# Mutating a nanobody against a Myxococcia DUF35 protein

Target, a DUF35 domain-containing protein from Myxococcia (possibly one domain of it): MPANPLDTFTNQAVKVFGNEASREYQRRLKDDRTLCGTHCGSCGRTAFPPRDFCPDCFSGDCSWVAIGDGATLYAFTTQHRGLRFTAPDVIGVVNVPDVGLIVTPLSGRLDELEIGQAMKPEVVDINEKLSTHRFIPA

Starting nanobody (VHH): QVQLVETGGGLVQPGGSLRLSCTASGFTISDKSGTWYRQAPGKQRELVAVIMSSGSNTNYTDSVRGRFTISRDNTKNMVYLQMNSLKPEDTAVYYCNVGGNSSWGQGTQVTVSS

Computed backbone of the complex, before any changes:
Amino acid sequence: MPANPLDTFTNQAVKVFGNEASREYQRRLKDDRTLCGTHCGSCGRTAFPPRDFCPDCFSGDCSWVAIGDGATLYAFTTQHRGLRFTAPDVIGVVNVPDVGLIVTPLSGRLDELEIGQAMKPEVVDINEKLSTHRFIPA
Amino acid sequence: QVQLVETGGGLVQPGGSLRLSCTASGFTISDKSGTWYRQAPGKQRELVAVIMSSGSNTNYTDSVRGRFTISRDNTKNMVYLQMNSLKPEDTAVYYCNVGGNSSWGQGTQVTVSS
């Protein structure tokens, strides 16, 4: 079986495109360069990944909101089998205002990452149709 | 002890104004959204306004857009609702919520009566 160097991204992209919320998320990343979650009008929860229904109360009264401002680095690790963007690949956890903790790819020098530092979202283009997110030092 | 306390309600004539305050204690609101809801007798609680943690991203239900303004003061741990041009249909108990907290306060009664 031929190896596809983008198999990991292809599988993630397929999951992102599996429903209407996934398509809207992709549109906002690609067209608006904006990382979004969804805010529930019934209970006030802001969710990431964005969803058509609130994960807490199941209300369909959800609206799209920009997220990521004020994020801080909560944890990180180095993985040799992480995302195939740059070397080394870094996976981390950022605390995102309104949302909470998000597991996400990071970019930045490993020897310069510090727990608690300011982070910001960055949109990364995989190809002409697909984009993804990561967090970088602010 | 996580607590939300709503104040500032009262009786006003149509066209009047009120400013509601929501005081949070037991936790910090600075990284959480603030939301005002209202519940009229015999109706379900409905969203009125939301303000995200940054303070610049707000939204309103259609019936109050242009008349109500949500705001926040993170240093005082408070969320506000300025209500102008009040109408009888705005009569309700008003509640705040922060970050999707499952605990609700007693609310504050707003009555708009001609």
């Amino acid at each position: 079986m031929p190896a596809n160097p983008l198999d990991t991204f292809t599988n993630q992209a397929v999951k992102v495109f599996g429903n209407e919320a996934s398509r809207e998320y992709q549109r906002r990343l690609k067209d608006d360069r904006t990382l979004c979650g969804t805010h529930c009008g019934s209970c006030g929860r802001t969710a990431f990944p964005p969803r058509d229904f609130c994960p807490d109360c199941f209300s369909g009264d959800c609206s799209w909101v920009a997220i990521g401002d004020g994020a801080t680095l909560y944890a990180f690790t180095t993985q040799h089998r992480g995302l195939r963007f740059t070397a080394p690949d870094v996976i981390g956890v950022v605390n995102v205002p309104d949302v909470g903790l998000i597991v996400t790819p990071l970019s930045g020098r490993l020897d310069e990452l510090e727990i608690g530092q300011a982070m910001k979202p960055e949109v990364v283009d995989i190809n002409e149709k697909l984009s993804t997110h990561r967090f970088i030092p602010a | 002890q996580v607590q939300l306390v709503e104040t500032g309600g009262g009786l006003v004539q149509p066209g009047g104004s009120l400013r509601l305050s929501c005081t949070a204690s037991g936790f910090t609101i600075s990284d959480k959204s603030g939301t005002w809801y209202r519940q009229a007798p015999g109706k379900q609680r409905e969203l009125v306004a939301v303000i995200m943690s940054s303070g610049s991203n707000t939204n309103y239900t259609d019936s109050v857009r242009g008349r109500f303004t949500i705001s926040r003061d993170n240093t005082k741990n408070m969320v506000y609702l300025q209500m102008n041009s009040l109408k009888p249909e705005d009569t309700a108990v008003y509640y705040c919520n922060v970050g999707g907290n499952s605990s609700w306060g007693q609310g504050t009664q707003v009555t708009v009566s001609s």

Residues are numbered sequentially along each chain, without an antibody numbering scheme. The site comprised the target's strand residues His39, Cys40, Gly44, Arg45, Thr46, Val65 and Ala66, and its loop residues Gly41, Ser42, Cys43, Asp69, Pro97 and Asp98. The nanobody met it mainly through CDR1, CDR2 and the framework residues Tyr37 and Leu47. Every structure and binding effect described here was computed, not measured.

## Trial 1: S53F

The binder's Ser53, in CDR2, hydrogen-bonded to target Asp98 through both backbone and side chain. With phenylalanine there, the predicted effect was strongly negative, and the complex could not be modelled reliably. Losing the hydroxyl and putting a bulky ring beside a carboxylate probably both hurt.

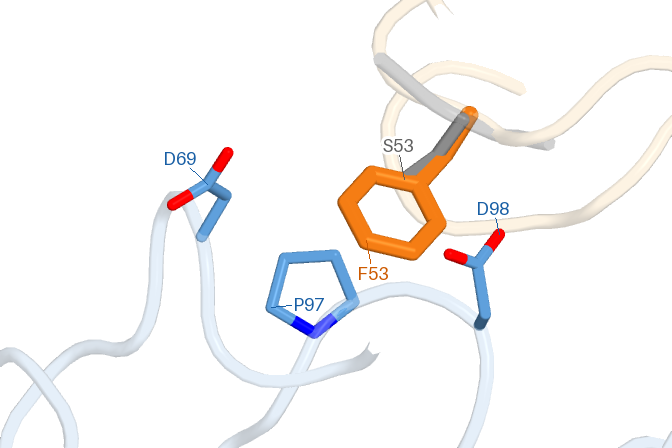
S53F laid onto the earlier design's pose near target Asp69, Pro97 and Asp98, with the old side chain gray, the new one orange and target residues blue. Dashes in these pictures mark polar contacts in a single prediction; the discussion ignores those that don't recur across predictions.

## Trial 2: T28S+N57T

In the binder, Thr28 of CDR1 had no consistent contact with the target, while Asn57 of CDR2 grazed target Val65 and Ala66. The pair was predicted to impair binding, and the nanobody's placement became uncertain. A short, branched threonine may suit position 57 poorly, but the mutations were not tested separately.

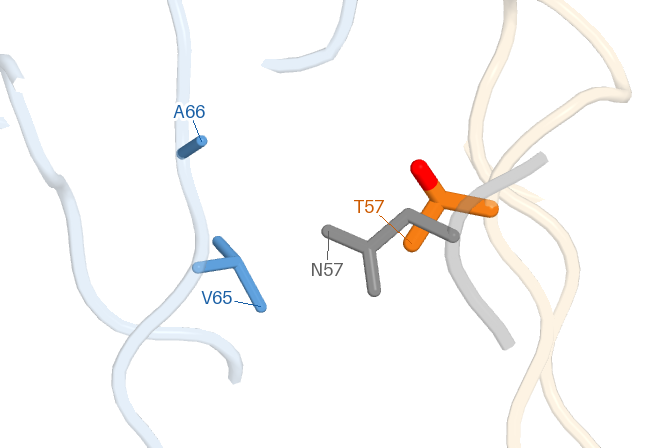
N57T beside target Val65 and Ala66.

## Trial 3: T35S+G99E

The binder's Thr35 (CDR1) lightly touched target His39 and Gly44, and its Gly99 (CDR3) brushed the same glycine. Predicted affinity decreased sharply, with no dependable binding geometry. Glutamate could have been crowded against the target backbone, though the loss of the threonine methyl may also have mattered.

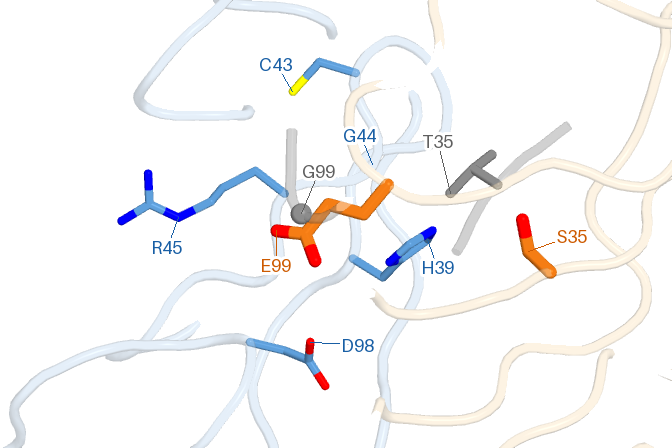
G99E and T35S with target His39, Cys43, Gly44, Arg45 and Asp98.

## Trial 4: N57Q

Here binder Asn57, at the margin of target Val65 and Ala66, was lengthened to glutamine. The variant was expected to be a stronger binder and became the working design. Gln57 lay against Ala66 and hydrogen-bonded to its backbone. The extra methylene apparently brought the amide within reach of a partner that asparagine had only approached.

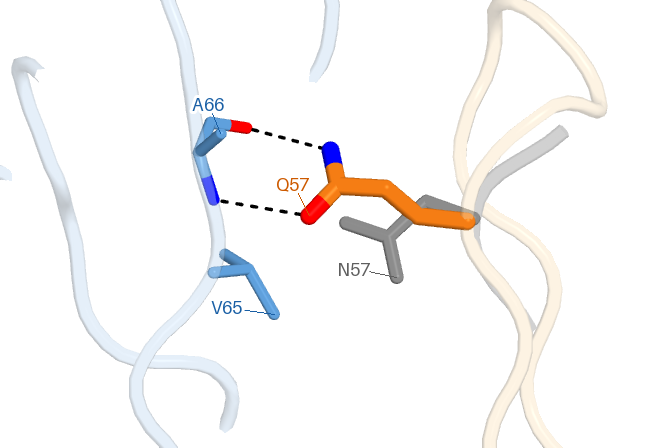
N57Q beside target Val65 and Ala66.

## Trial 5: S53G+G100L

These mutations removed the binder's Ser53 hydroxyl, a partner of target Asp98, and added a side chain at Gly100, which skimmed target Cys43, Gly44 and Arg45. Together they were predicted to impair binding severely, and no convincing complex emerged. The missing hydrogen bond, a looser CDR2 or leucine's bulk could each have been responsible.

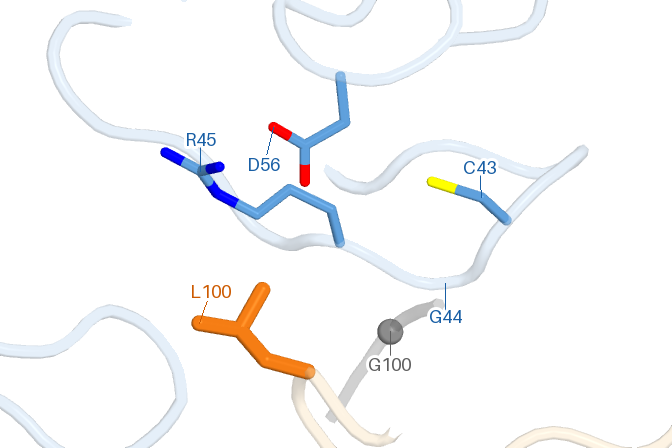
G100L laid onto the earlier design's pose, with target Cys43, Gly44, Arg45 and Asp56.

## Trial 6: G100R

Binder Gly100, again only lightly touching target Cys43 to Arg45, was replaced by arginine. Predicted affinity decreased. Arg100 formed a salt bridge with target Asp56, but it also pressed against target Arg45, bringing like charges together, and binder Tyr37 lost its hydrogen bond to the target's Gly44 backbone. Those costs seem to have outweighed the new ion pair.

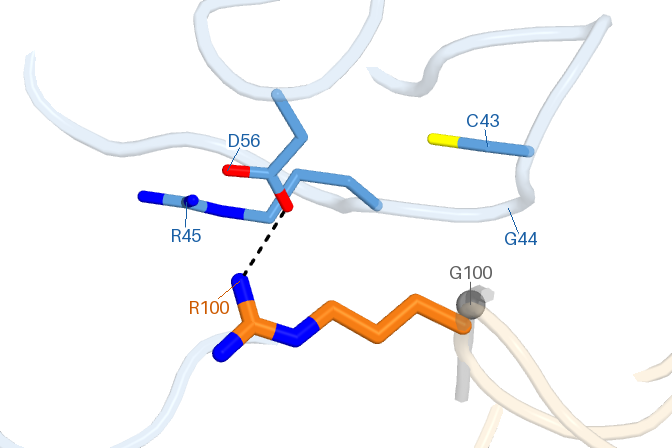
G100R among target Cys43, Gly44, Arg45 and Asp56.

## Trial 7: D31A

The binder's Asp31, in CDR1, rested on target Pro97 and shared a backbone-to-backbone hydrogen bond with target Asp98. Alanine had a positive predicted effect and joined N57Q in the working design. Both interactions persisted, so the contacts alone did not explain the gain. Plausibly, a methyl suited the proline ring, and removing a negative charge near Asp98 eased repulsion.

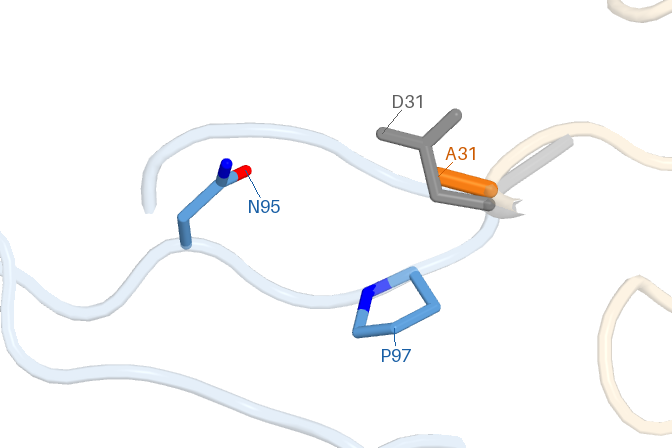
D31A near target Asn95 and Pro97.

## Trial 8: N97S

Asn97, in the binder's CDR3, made only glancing contact with target Cys43. The serine variant was expected to be a weaker binder and was set aside. Ser97 touched Cys43 just as lightly, leaving no evident reason at the interface.

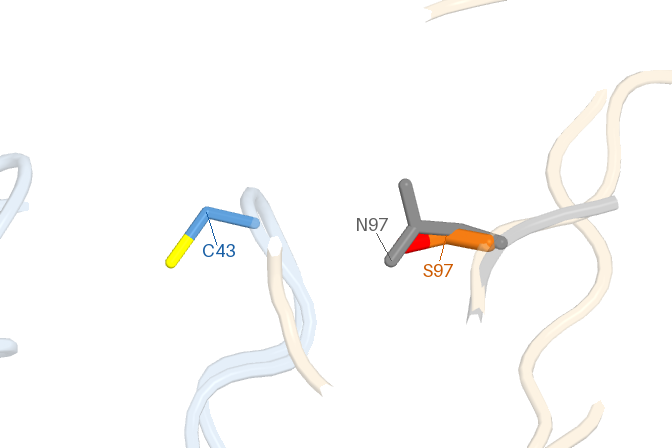
N97S next to target Cys43.

## Trial 9: M52L

The binder's Met52, in CDR2, nestled among target His39, Thr46, Val65 and Asp98. Leucine brought a large decrease in predicted affinity, and the model no longer settled on a binding mode. Both residues are hydrophobic, so shape was the likely issue: methionine's flexible, unbranched chain can fit where a forked one cannot.

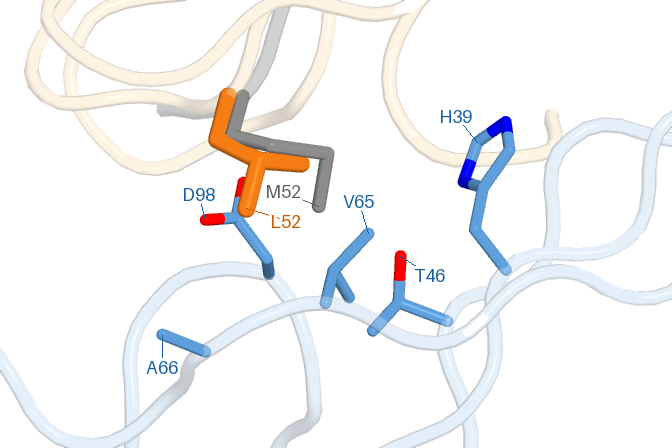
M52L with target His39, Thr46, Val65, Ala66 and Asp98.

## Trial 10: V50I

Binder Val50, also in CDR2, sat against target His39. Isoleucine added just one carbon, yet the predicted effect was strongly negative and the docked arrangement was unreliable. This suggested little spare room beside the histidine.

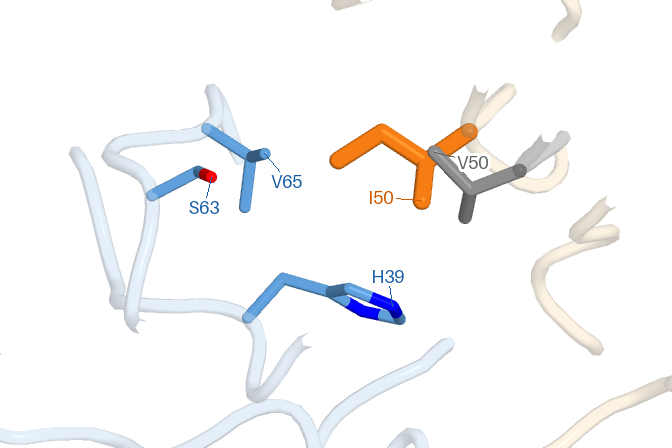
V50I near target His39, Ser63 and Val65.

## Trial 11: S33R

The binder's Ser33, in CDR1, linked two parts of the site, hydrogen-bonding to the backbone of target Gly44 and, through its own backbone, to target Asp98. Arginine was predicted to impair binding greatly, leaving no trustworthy model of the complex. Although its charge complemented Asp98, it was probably far too large for a position so close to the target.

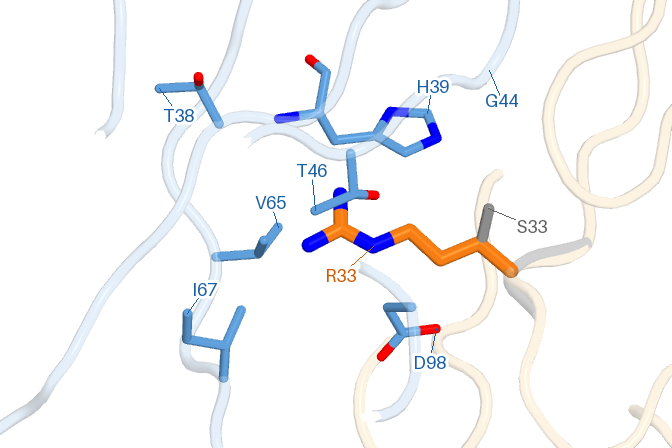
S33R laid onto the earlier design's pose, with target Thr38, His39, Gly44, Thr46, Val65, Ile67 and Asp98.

## Trial 12: T35N+N97S

In the working design, binder Thr35 only brushed target His39, and binder Asn97 did the same with target Cys43. With both mutated, predicted affinity increased, and the pair was carried forward.

Asn35 now hydrogen-bonded to His39, while Ser97 remained marginal. Elsewhere, binder Leu47 regained the contact with target Gly41 that it had made at the start, and binder Asn101 formed a backbone-to-backbone hydrogen bond with Cys43. Because N97S alone had been unfavorable on the same background, T35N was the likely source of the gain, although the two may have cooperated.

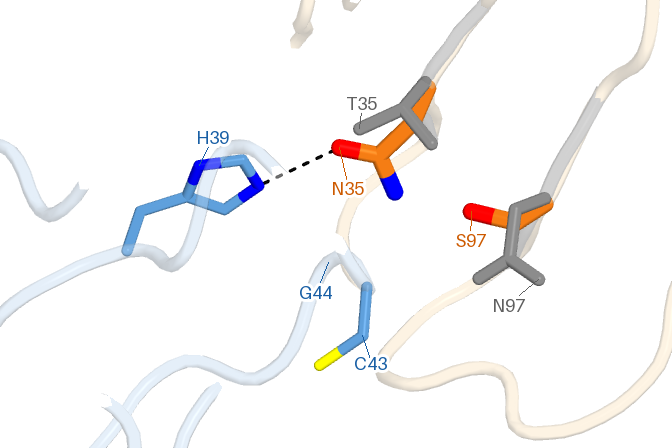
T35N and N97S with target His39, Cys43 and Gly44.

## Trial 13: S53G+G99A

Binder Ser53 was still bonded to target Asp98, and binder Gly99 lay lightly along target Cys43, Gly44 and Arg45. The double mutant was expected to be a much weaker binder, and its position on the target was poorly defined. Even a methyl may have been too much at position 99, but the loss of the serine could equally account for the result.

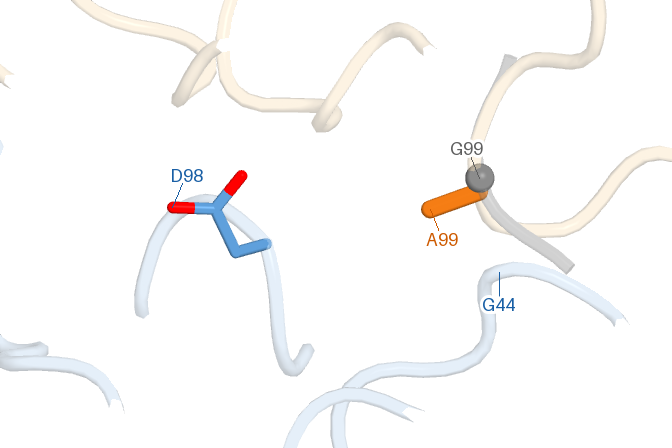
G99A laid onto the earlier design's pose, near target Gly44 and Asp98.

## Trial 14: S53N

This mutation swapped the binder's Ser53 hydroxyl, which bonded to target Asp98, for another hydrogen-bond donor, an amide. Predicted affinity decreased steeply, and no credible pose was found. Taken with the phenylalanine and glycine variants, this suggested that the position needed serine's particular size and geometry, beyond polarity alone.

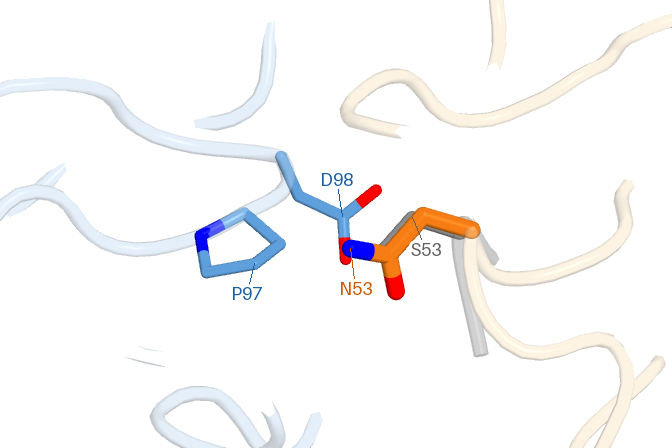
S53N laid onto the earlier design's pose, beside target Pro97 and Asp98.

## Trial 15: V50G+G99L

The binder's Val50 leaned on target His39, and its Gly99 just reached target Cys43 to Arg45. The predicted effect of changing both was large and negative, with the binding mode left unresolved. Glycine would have stripped away the packing against His39, while leucine may have crowded the target backbone, and their contributions could not be separated.

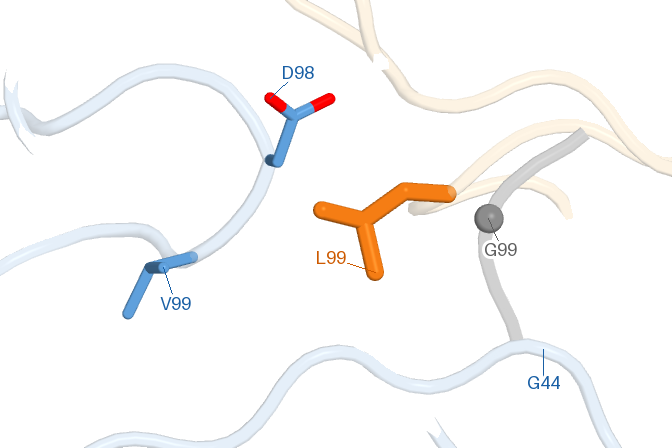
G99L with target Gly44, Asp98 and Val99.

## The final design

The best design, from trial 12, carried D31A+T35N+N57Q+N97S. It was expected to be a much stronger binder than the starting nanobody, and its interface was modelled with moderate confidence.

Final sequence: QVQLVETGGGLVQPGGSLRLSCTASGFTISAKSGNWYRQAPGKQRELVAVIMSSGSQTNYTDSVRGRFTISRDNTKNMVYLQMNSLKPEDTAVYYCSVGGNSSWGQGTQVTVSS

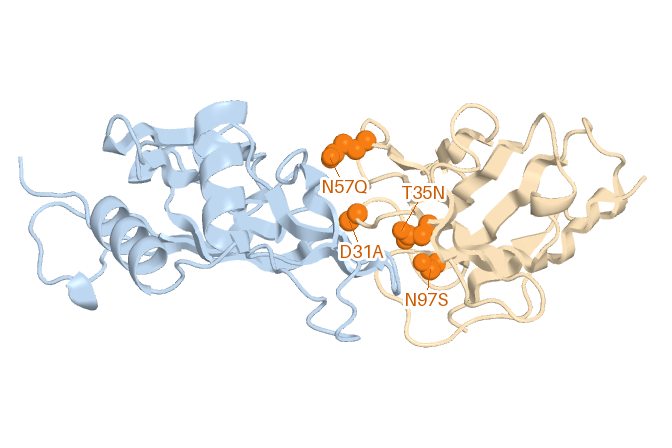
The whole final complex, with the target pale blue, the binder pale orange and the side chains that differ from the start as orange spheres.

## What the target wants from a binder

The predictions favored a close fit of mostly small or neutral side chains. Around target Pro97 and Asp98, they preferred alanine to aspartate at binder position 31, and serine at 33 and 53. Target His39, Thr46 and Val65 formed a patch suited to the binder's Val50 and Met52, where even conservative replacements were predicted to be costly. Binder Tyr37, Leu47 and the Asn101 backbone held the target's stretch from Gly41 to Gly44, though none was mutated.

The modelled gains in hydrogen bonding came where weak contacts gave way to neutral amides: binder Gln57 reaching the target's Ala66 backbone, and Asn35, tested only with Ser97, reaching target His39.

The predictions argued against extra bulk at binder positions 33, 50 and 53, branching at 52, and a positive charge at 100 beside target Arg45. Glycine looked safest at 99 and 100, although position 99 was only ever changed alongside another mutation.